Engineer: The target is a bacterial type I restriction enzyme R protein N-terminal domain-containing protein: MDDFGLLEELFKDKLIKATEGEYGKHCIKLEETSEENSYSITIRQTPEDAIAIKADSFPDLKEFFNCSSEIGQCKRSDFIIIADSKLIFIELSTTRKQKKEVEQQLQGAQCVIDYCCSISDKFYNHSLLTNYHPYFVSIFNIGTNKRSERLQKVNENKTPQDFLRINASEHVEFRKLCNTKP

The starting design is a 93-residue minibinder: SRIERELERTIRRAQRMLRQIRAALAAGQFERARRIARRAFLLAVRGMDVADDAIERLGSNASARLTRQLNELLRLQKQMVRAQRIANRRLRQ

Backbone model:
Amino acid sequence: MDDFGLLEELFKDKLIKATEGEYGKHCIKLEETSEENSYSITIRQTPEDAIAIKADSFPDLKEFFNCSSEIGQCKRSDFIIIADSKLIFIELSTTRKQKKEVEQQLQGAQCVIDYCCSISDKFYNHSLLTNYHPYFVSIFNIGTNKRSERLQKVNENKTPQDFLRINASEHVEFRKLCNTKP
Amino acid sequence: SRIERELERTIRRAQRMLRQIRAALAAGQFERARRIARRAFLLAVRGMDVADDAIERLGSNASARLTRQLNELLRLQKQMVRAQRIANRRLRQ
Repeated sequence: MDDFGLLEELFKDKLIKATEGEYGKHCIKLEETSEENSYSITIRQTPEDAIAIKADSFPDLKEFFNCSSEIGQCKRSDFIIIADSKLIFIELSTTRKQKKEVEQQLQGAQCVIDYCCSISDKFYNHSLLTNYHPYFVSIFNIGTNKRSERLQKVNENKTPQDFLRINASEHVEFRKLCNTKP
Repeated sequence: SRIERELERTIRRAQRMLRQIRAALAAGQFERARRIARRAFLLAVRGMDVADDAIERLGSNASARLTRQLNELLRLQKQMVRAQRIANRRLRQ
């Protein structure tokens, strides 16, 4: 069983799969529906086998843990994209959030992946995603500004503390989620 | 400090723009309100980046005023987003 086969078994129809858009290009649409608002961003030009997990669909940790807001152990970012040997942890917001809040959310999503890896190891005798490298991104201004200037902090974005900020209203290119050197 | 004075000017400018946005909404000028809100949003974001960088560089020496200015820019940003949503909804009608 390979990584994608195991993820398919764990998540079944809850995996978000890349779809073919116009002109044969692949994309993943990330959607967030809140009580008052819904918003979305499209990640363009993904690998055709790209998938995403909606990490905030994980059960509410308030039923288990003391969820002190200062520690942030119950926070989780919205999505994790798995493609091209990359784990891309994504926080989505209509506003530009404080650095500490984004860091805590991204760390929470790492915990979701760690839990999946533990299940893979203990129940399937499989080392999940061992050749994947993590990247951390905050995308803001989603659905509120169709012509936003892209504001991007130059970071290597390989830790939650060095996450990349992207100002985008509708679309982000997949390769821009990783601040790779030329 | 120089950074705090810059942020204070940015906050005052953002507050003036928010008043212009609200006046435009009240006058039914939804396209104008949306354009101003977009510019004001970006101004607030740039201010927050300046404040974040200053707080990070200064560490334990960062003044409480910097944190208050960052929080004020956050509050203003949320109001600008709300105004954009109102204008967008009216323009779709």

Where do they meet?

Analyst: All structures and binding effects here are computed predictions, not experimental measurements. On binder helix 2, Asp49, Asp52 and Glu56 form salt bridges with a basic patch comprising target Arg96, Lys99, Lys153 and Arg165. Helix 3 lies along the target loop from Thr94 to Gln98.

Engineer: Is binding lost with p.Leu42Gln + p.Val45Leu + p.Arg85Gln?

Analyst: Yes, predicted binding declines. Binder Val45 originally rests against target Phe140, and Arg85 against target Asn37 and Thr94, while Leu42 grazes target Asn167. The candidate has no reliable pose, so the cause is unclear.

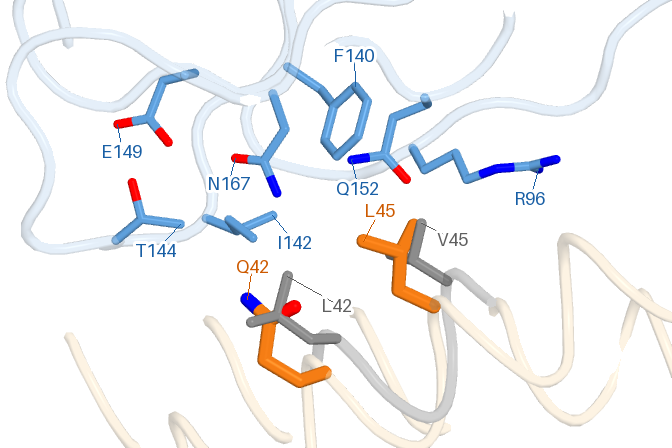
Mutations p.Val45Leu + p.Leu42Gln with target Phe140 and Asn167, showing old side chains gray, new ones orange and target residues blue. The close-ups each come from a single predicted structure, whose polar contacts are dashed; some don't hold up in repeat predictions, and the text doesn't count them.

Engineer: Would p.Asp52Ser make a stronger or weaker candidate?

Analyst: Much weaker, the prediction suggests, with no dependable pose. Binder Asp52 pairs with target Arg96 and Arg165, and short, neutral serine presumably cannot replace those salt bridges.

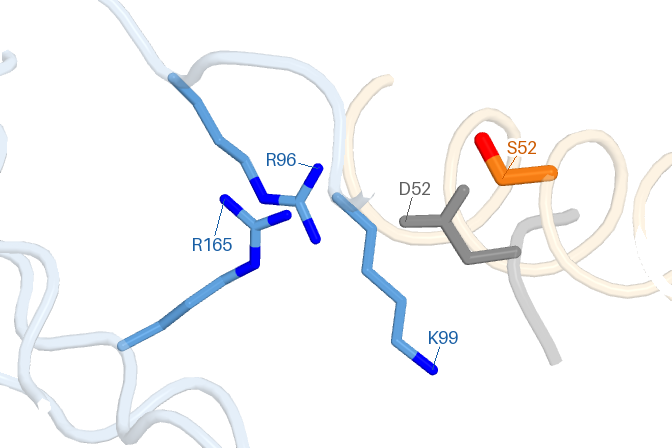
Mutation p.Asp52Ser with target Arg96, Lys99 and Arg165.

Engineer: What happens to binding with p.Asp52Gly + p.Leu74Phe?

Analyst: It is predicted to go down. The acid disappears again, and a ring replaces the leucine lying against target Gln98. Either could contribute, and the new contacts are uncertain.

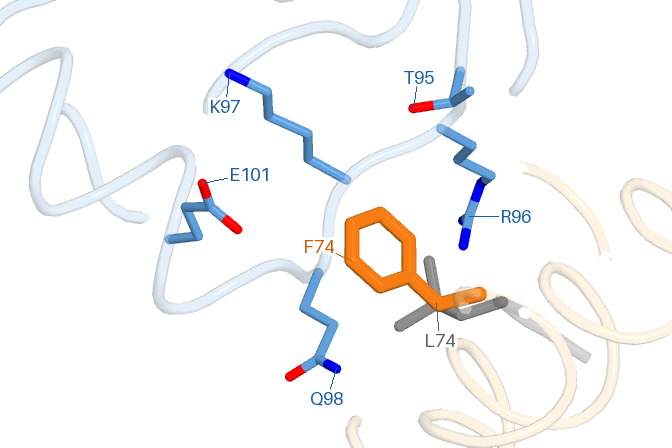
Mutation p.Leu74Phe with target Arg96 and Gln98.

Engineer: Is binding lost with p.Asp52Gly + p.Arg85Pro?

Analyst: Yes, predicted binding falls sharply, without a trustworthy pose. Besides removing the acid, this candidate puts proline into helix 3, possibly distorting it near target Asn37 and Thr94.

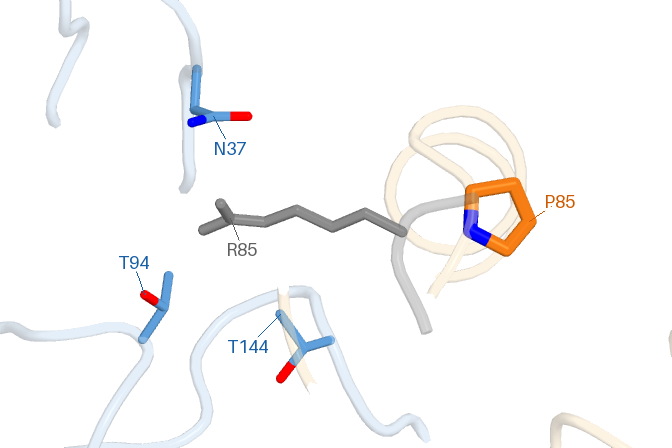
Mutation p.Arg85Pro overlaid on the earlier pose, with target Asn37 and Thr94.

Engineer: Would p.Leu74Thr bind more strongly or more weakly?

Analyst: Much more strongly, by prediction, and it becomes the working design. Threonine on helix 3 keeps leucine's contact with target Gln98 and adds a hydrogen bond, its hydroxyl apparently suiting that amide. Binder Asp52, Leu70 and Val81 also gain packing against target Lys99, Gln98 and Thr95, respectively.

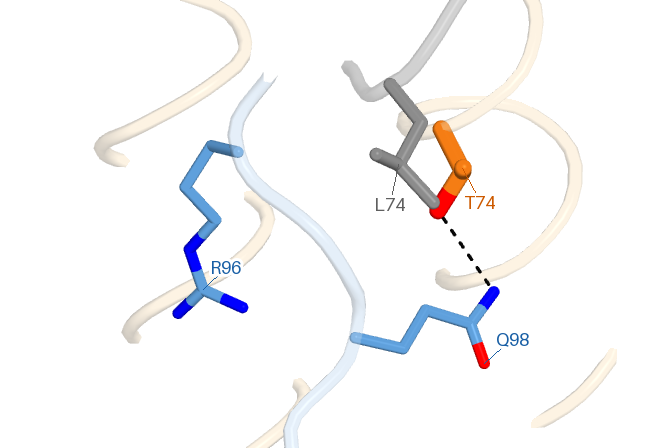
Mutation p.Leu74Thr with target Arg96 and Gln98.

Engineer: What happens with p.Asp52Tyr + p.Asp53Tyr + p.Arg85Leu?

Analyst: Computed binding drops steeply. Binder Tyr52 still touches target Lys99, but the two tyrosines forfeit salt bridges to target Arg96 and Lys153. Binder Leu85 loses arginine's hydrogen bonds to target Asn37 and Thr94. Hydrophobic bulk seems a poor substitute for these polar links.

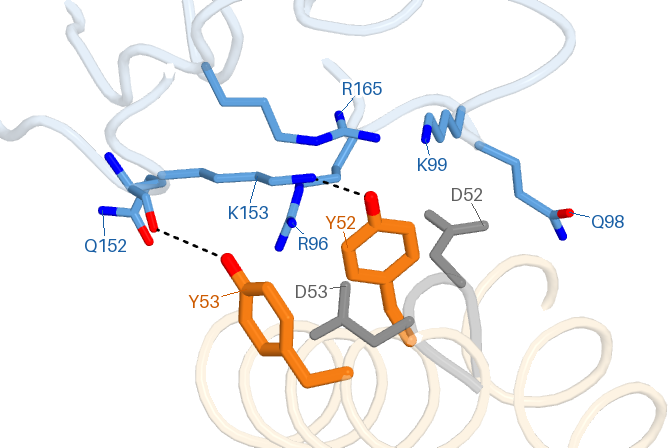
Mutations p.Asp52Tyr + p.Asp53Tyr with target Arg96, Lys99 and Lys153.

Engineer: Is binding lost with p.Thr74Arg?

Analyst: Yes, predicted binding declines greatly, and placement becomes uncertain. The threonine that bonds to target Gln98 gives way to a long, positive side chain, which may crowd this already basic loop.

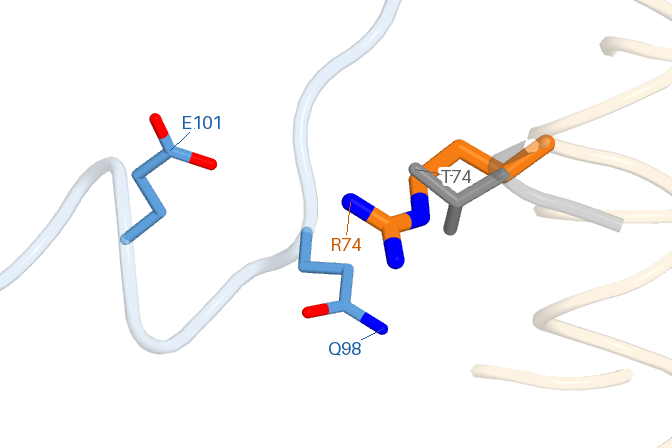
Mutation p.Thr74Arg with target Gln98 and Glu101.

Engineer: Would p.Arg38Asn be stronger or weaker?

Analyst: Neither; it is predicted to be about equivalent, so the working design stands. Binder Arg38, on helix 2, has no lasting target contact, and asparagine only brushes target Thr144 and Asn145, suggesting a peripheral position.

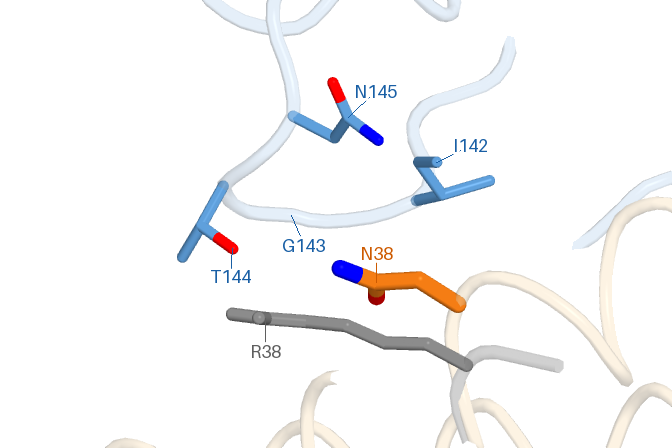
Mutation p.Arg38Asn with target Thr144 and Asn145.

Engineer: What happens with p.Glu56Trp + p.Gln84Ile?

Analyst: Binding is expected to stay put, and neither mutation is kept. Binder Trp56 trades salt bridges with target Lys99 and Lys153 for packing against Lys99, while binder Ile84 firms up a faint contact with target Ile142. Gains and losses may cancel.

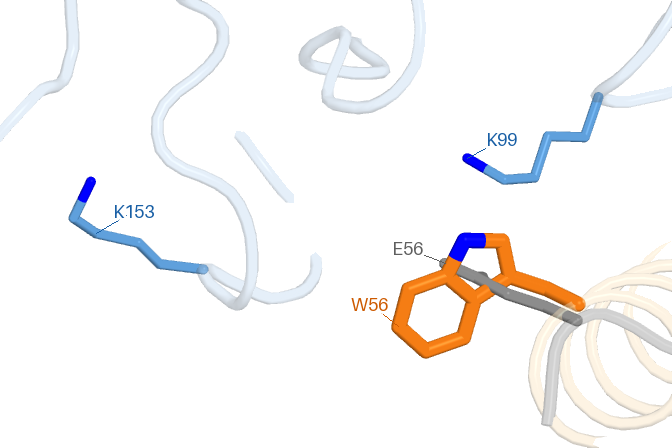
Mutation p.Glu56Trp with target Lys99 and Lys153.

Engineer: Is binding lost with p.Phe41Tyr + p.Leu70Tyr?

Analyst: Yes, modelled binding falls heavily. In the working design, binder Phe41 meets target Phe140 and Ile142, and binder Leu70 meets target Gln98. The larger, more polar tyrosines may fit badly, though no reliable structure shows how.

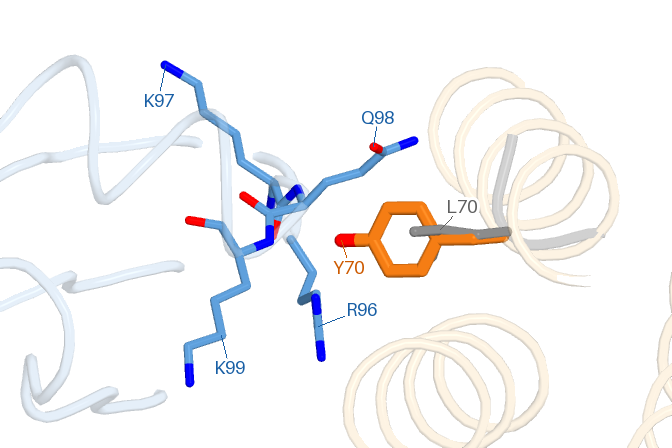
Mutation p.Leu70Tyr overlaid on the earlier pose, with target Gln98 and Lys99.

Engineer: Would p.Leu42Ala + p.Asp52Glu be stronger or weaker?

Analyst: Stronger, the prediction suggests, and both enter the working design. Binder Glu52 retains aspartate's contacts with target Arg96 and Lys99, adding a salt bridge to target Arg165, packing against Gln98 and a hydrogen bond to the Lys99 backbone. Binder Arg85 loses its hydrogen bond to target Thr94. Binder position 42 has no steady partner before or after, so glutamate's extra reach is the likelier explanation, though it is not isolated.

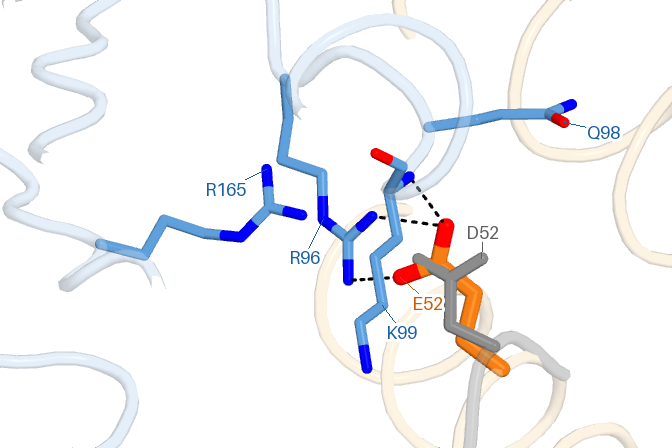
Mutation p.Asp52Glu with target Arg96, Gln98, Lys99 and Arg165.

Engineer: What happens with p.Arg38Asn + p.Phe41Ile?

Analyst: Predicted binding holds about level, so neither is carried forward. Binder position 41 switches from target Phe140 to Ile142, and binder Asn38 skims target Gly143 and Thr144. With contacts also gained and lost along helix 3, this looks like an even exchange.

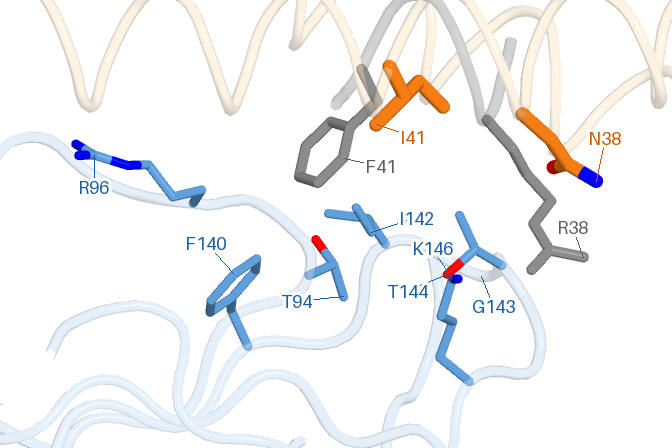
Mutations p.Phe41Ile + p.Arg38Asn with target Phe140, Ile142 and Thr144.

Engineer: Is binding lost with p.Met48Gln + p.Gln77Tyr?

Analyst: Yes, a large decline is predicted, with no convincing pose. Binder Met48 and Gln77 press against target Arg96 from separate helices, and Gln77 hydrogen-bonds to its backbone. Added polarity at one position or bulk at the other could upset that fit.

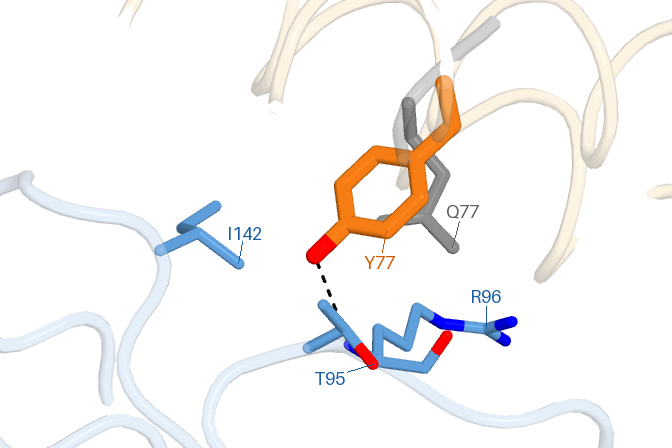
Mutation p.Gln77Tyr with target Thr95, Arg96 and Ile142.

Engineer: Would p.Glu52Tyr + p.Lys78Gln be stronger or weaker?

Analyst: Far weaker, by prediction, and its placement is unresolved. Tyrosine cannot reproduce glutamate's salt bridges to target Arg96 and Arg165. That probably matters, although replacing binder Lys78, which leans on target Thr95, could contribute.

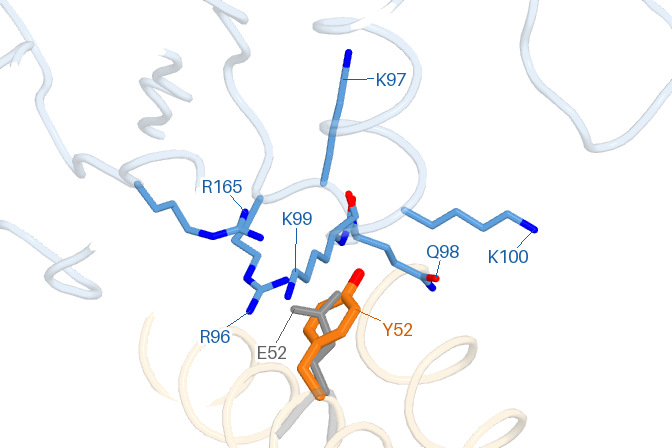
Mutation p.Glu52Tyr overlaid on the earlier pose, with target Arg96, Lys99 and Arg165.

Engineer: What happens with p.Phe41Ile + p.Ala42Leu + p.Val81Leu?

Analyst: Binding is predicted to go up, and this becomes the working design. The pose shifts. Binder Ile41 meets target Ile142 instead of Phe140, and the restored Leu42 reaches target Thr144, where alanine had no stable contact. On helix 3, Leu81 keeps valine's contacts with target Thr95 and Ile142 but leaves Thr94. The three aliphatic side chains may fit better together; none earns the credit alone.

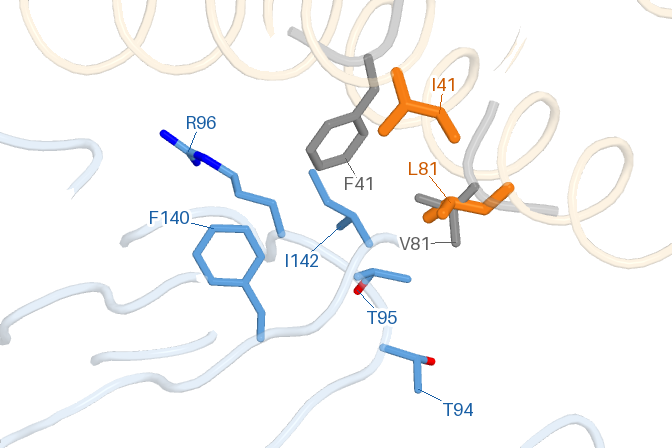
Mutations p.Val81Leu + p.Phe41Ile with target Thr95, Phe140 and Ile142.

Engineer: Is binding lost with p.Asp49Glu + p.Glu52Gln?

Analyst: Yes, computed binding declines sharply. Binder Glu49 preserves the salt bridge to target Arg96, but Gln52 retains only packing against target Lys99. Binder Met48 also loses its packing against target Arg96. Since glutamine resembles glutamate in size, the missing charge is the leading suspect.

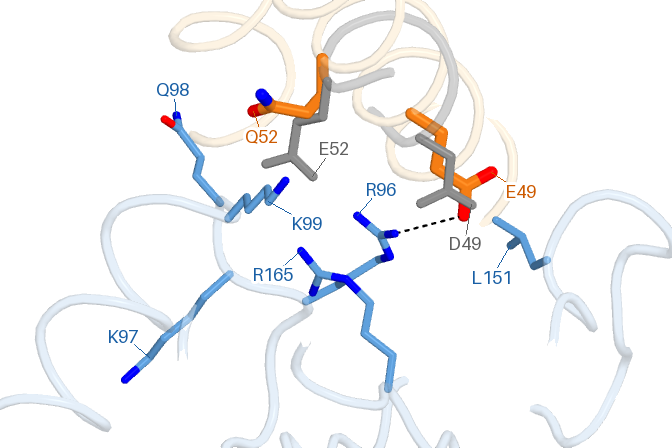
Mutations p.Glu52Gln + p.Asp49Glu with target Arg96, Lys99 and Arg165.

Engineer: Would p.Met48Tyr be stronger or weaker?

Analyst: Much weaker, the prediction indicates, with no credible pose. Flexible methionine on helix 2 lies against target Arg96, where a rigid ring may not fit.

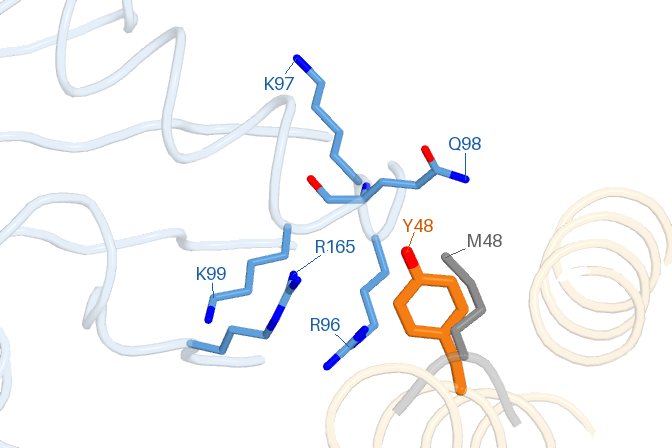
Mutation p.Met48Tyr with target Arg96 and Gln98.

Engineer: Which candidate ranks highest overall?

Analyst: The one carrying p.Phe41Ile + p.Asp52Glu + p.Leu74Thr + p.Val81Leu, predicted to bind far better than the start: SRIERELERTIRRAQRMLRQIRAALAAGQFERARRIARRAILLAVRGMDVAEDAIERLGSNASARLTRQLNELTRLQKQMLRAQRIANRRLRQ

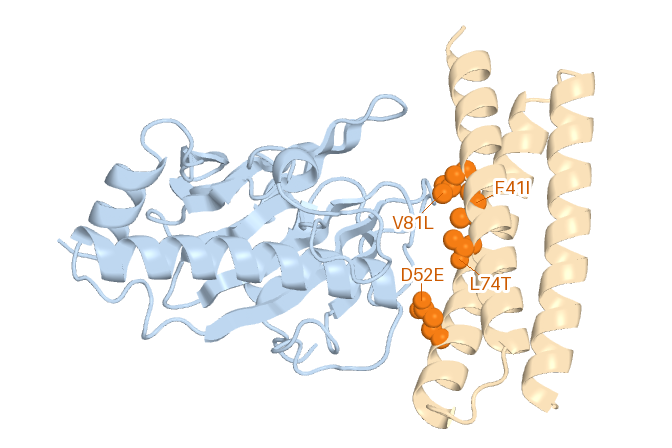
The final complex, with the target pale blue, the binder pale orange and side chains differing from the start as orange spheres.

Engineer: What does this target want from a binder?

Analyst: The predictions favor acids on helix 2 facing the basic patch, especially glutamate at 52, which reaches target Arg96, Arg165 and the Lys99 backbone. Binder Asp49, flexible Met48 and hydrogen-bonding Gln77 also hold target Arg96. On helix 3, small, polar Thr74 suits target Gln98, and Arg85 bonds to target Asn37. Aliphatic residues at binder positions 41, 42 and 81 are favored as a group against target Ile142, Thr144 and Thr95.

Binder positions 38, 56 and 84 appear more tolerant. The predictions argue against neutral residues at 52, arginine at 74 and tyrosine at 48. Evidence from combined mutations alone also discourages replacing Arg85 or placing tyrosine at 41, 70 or 77.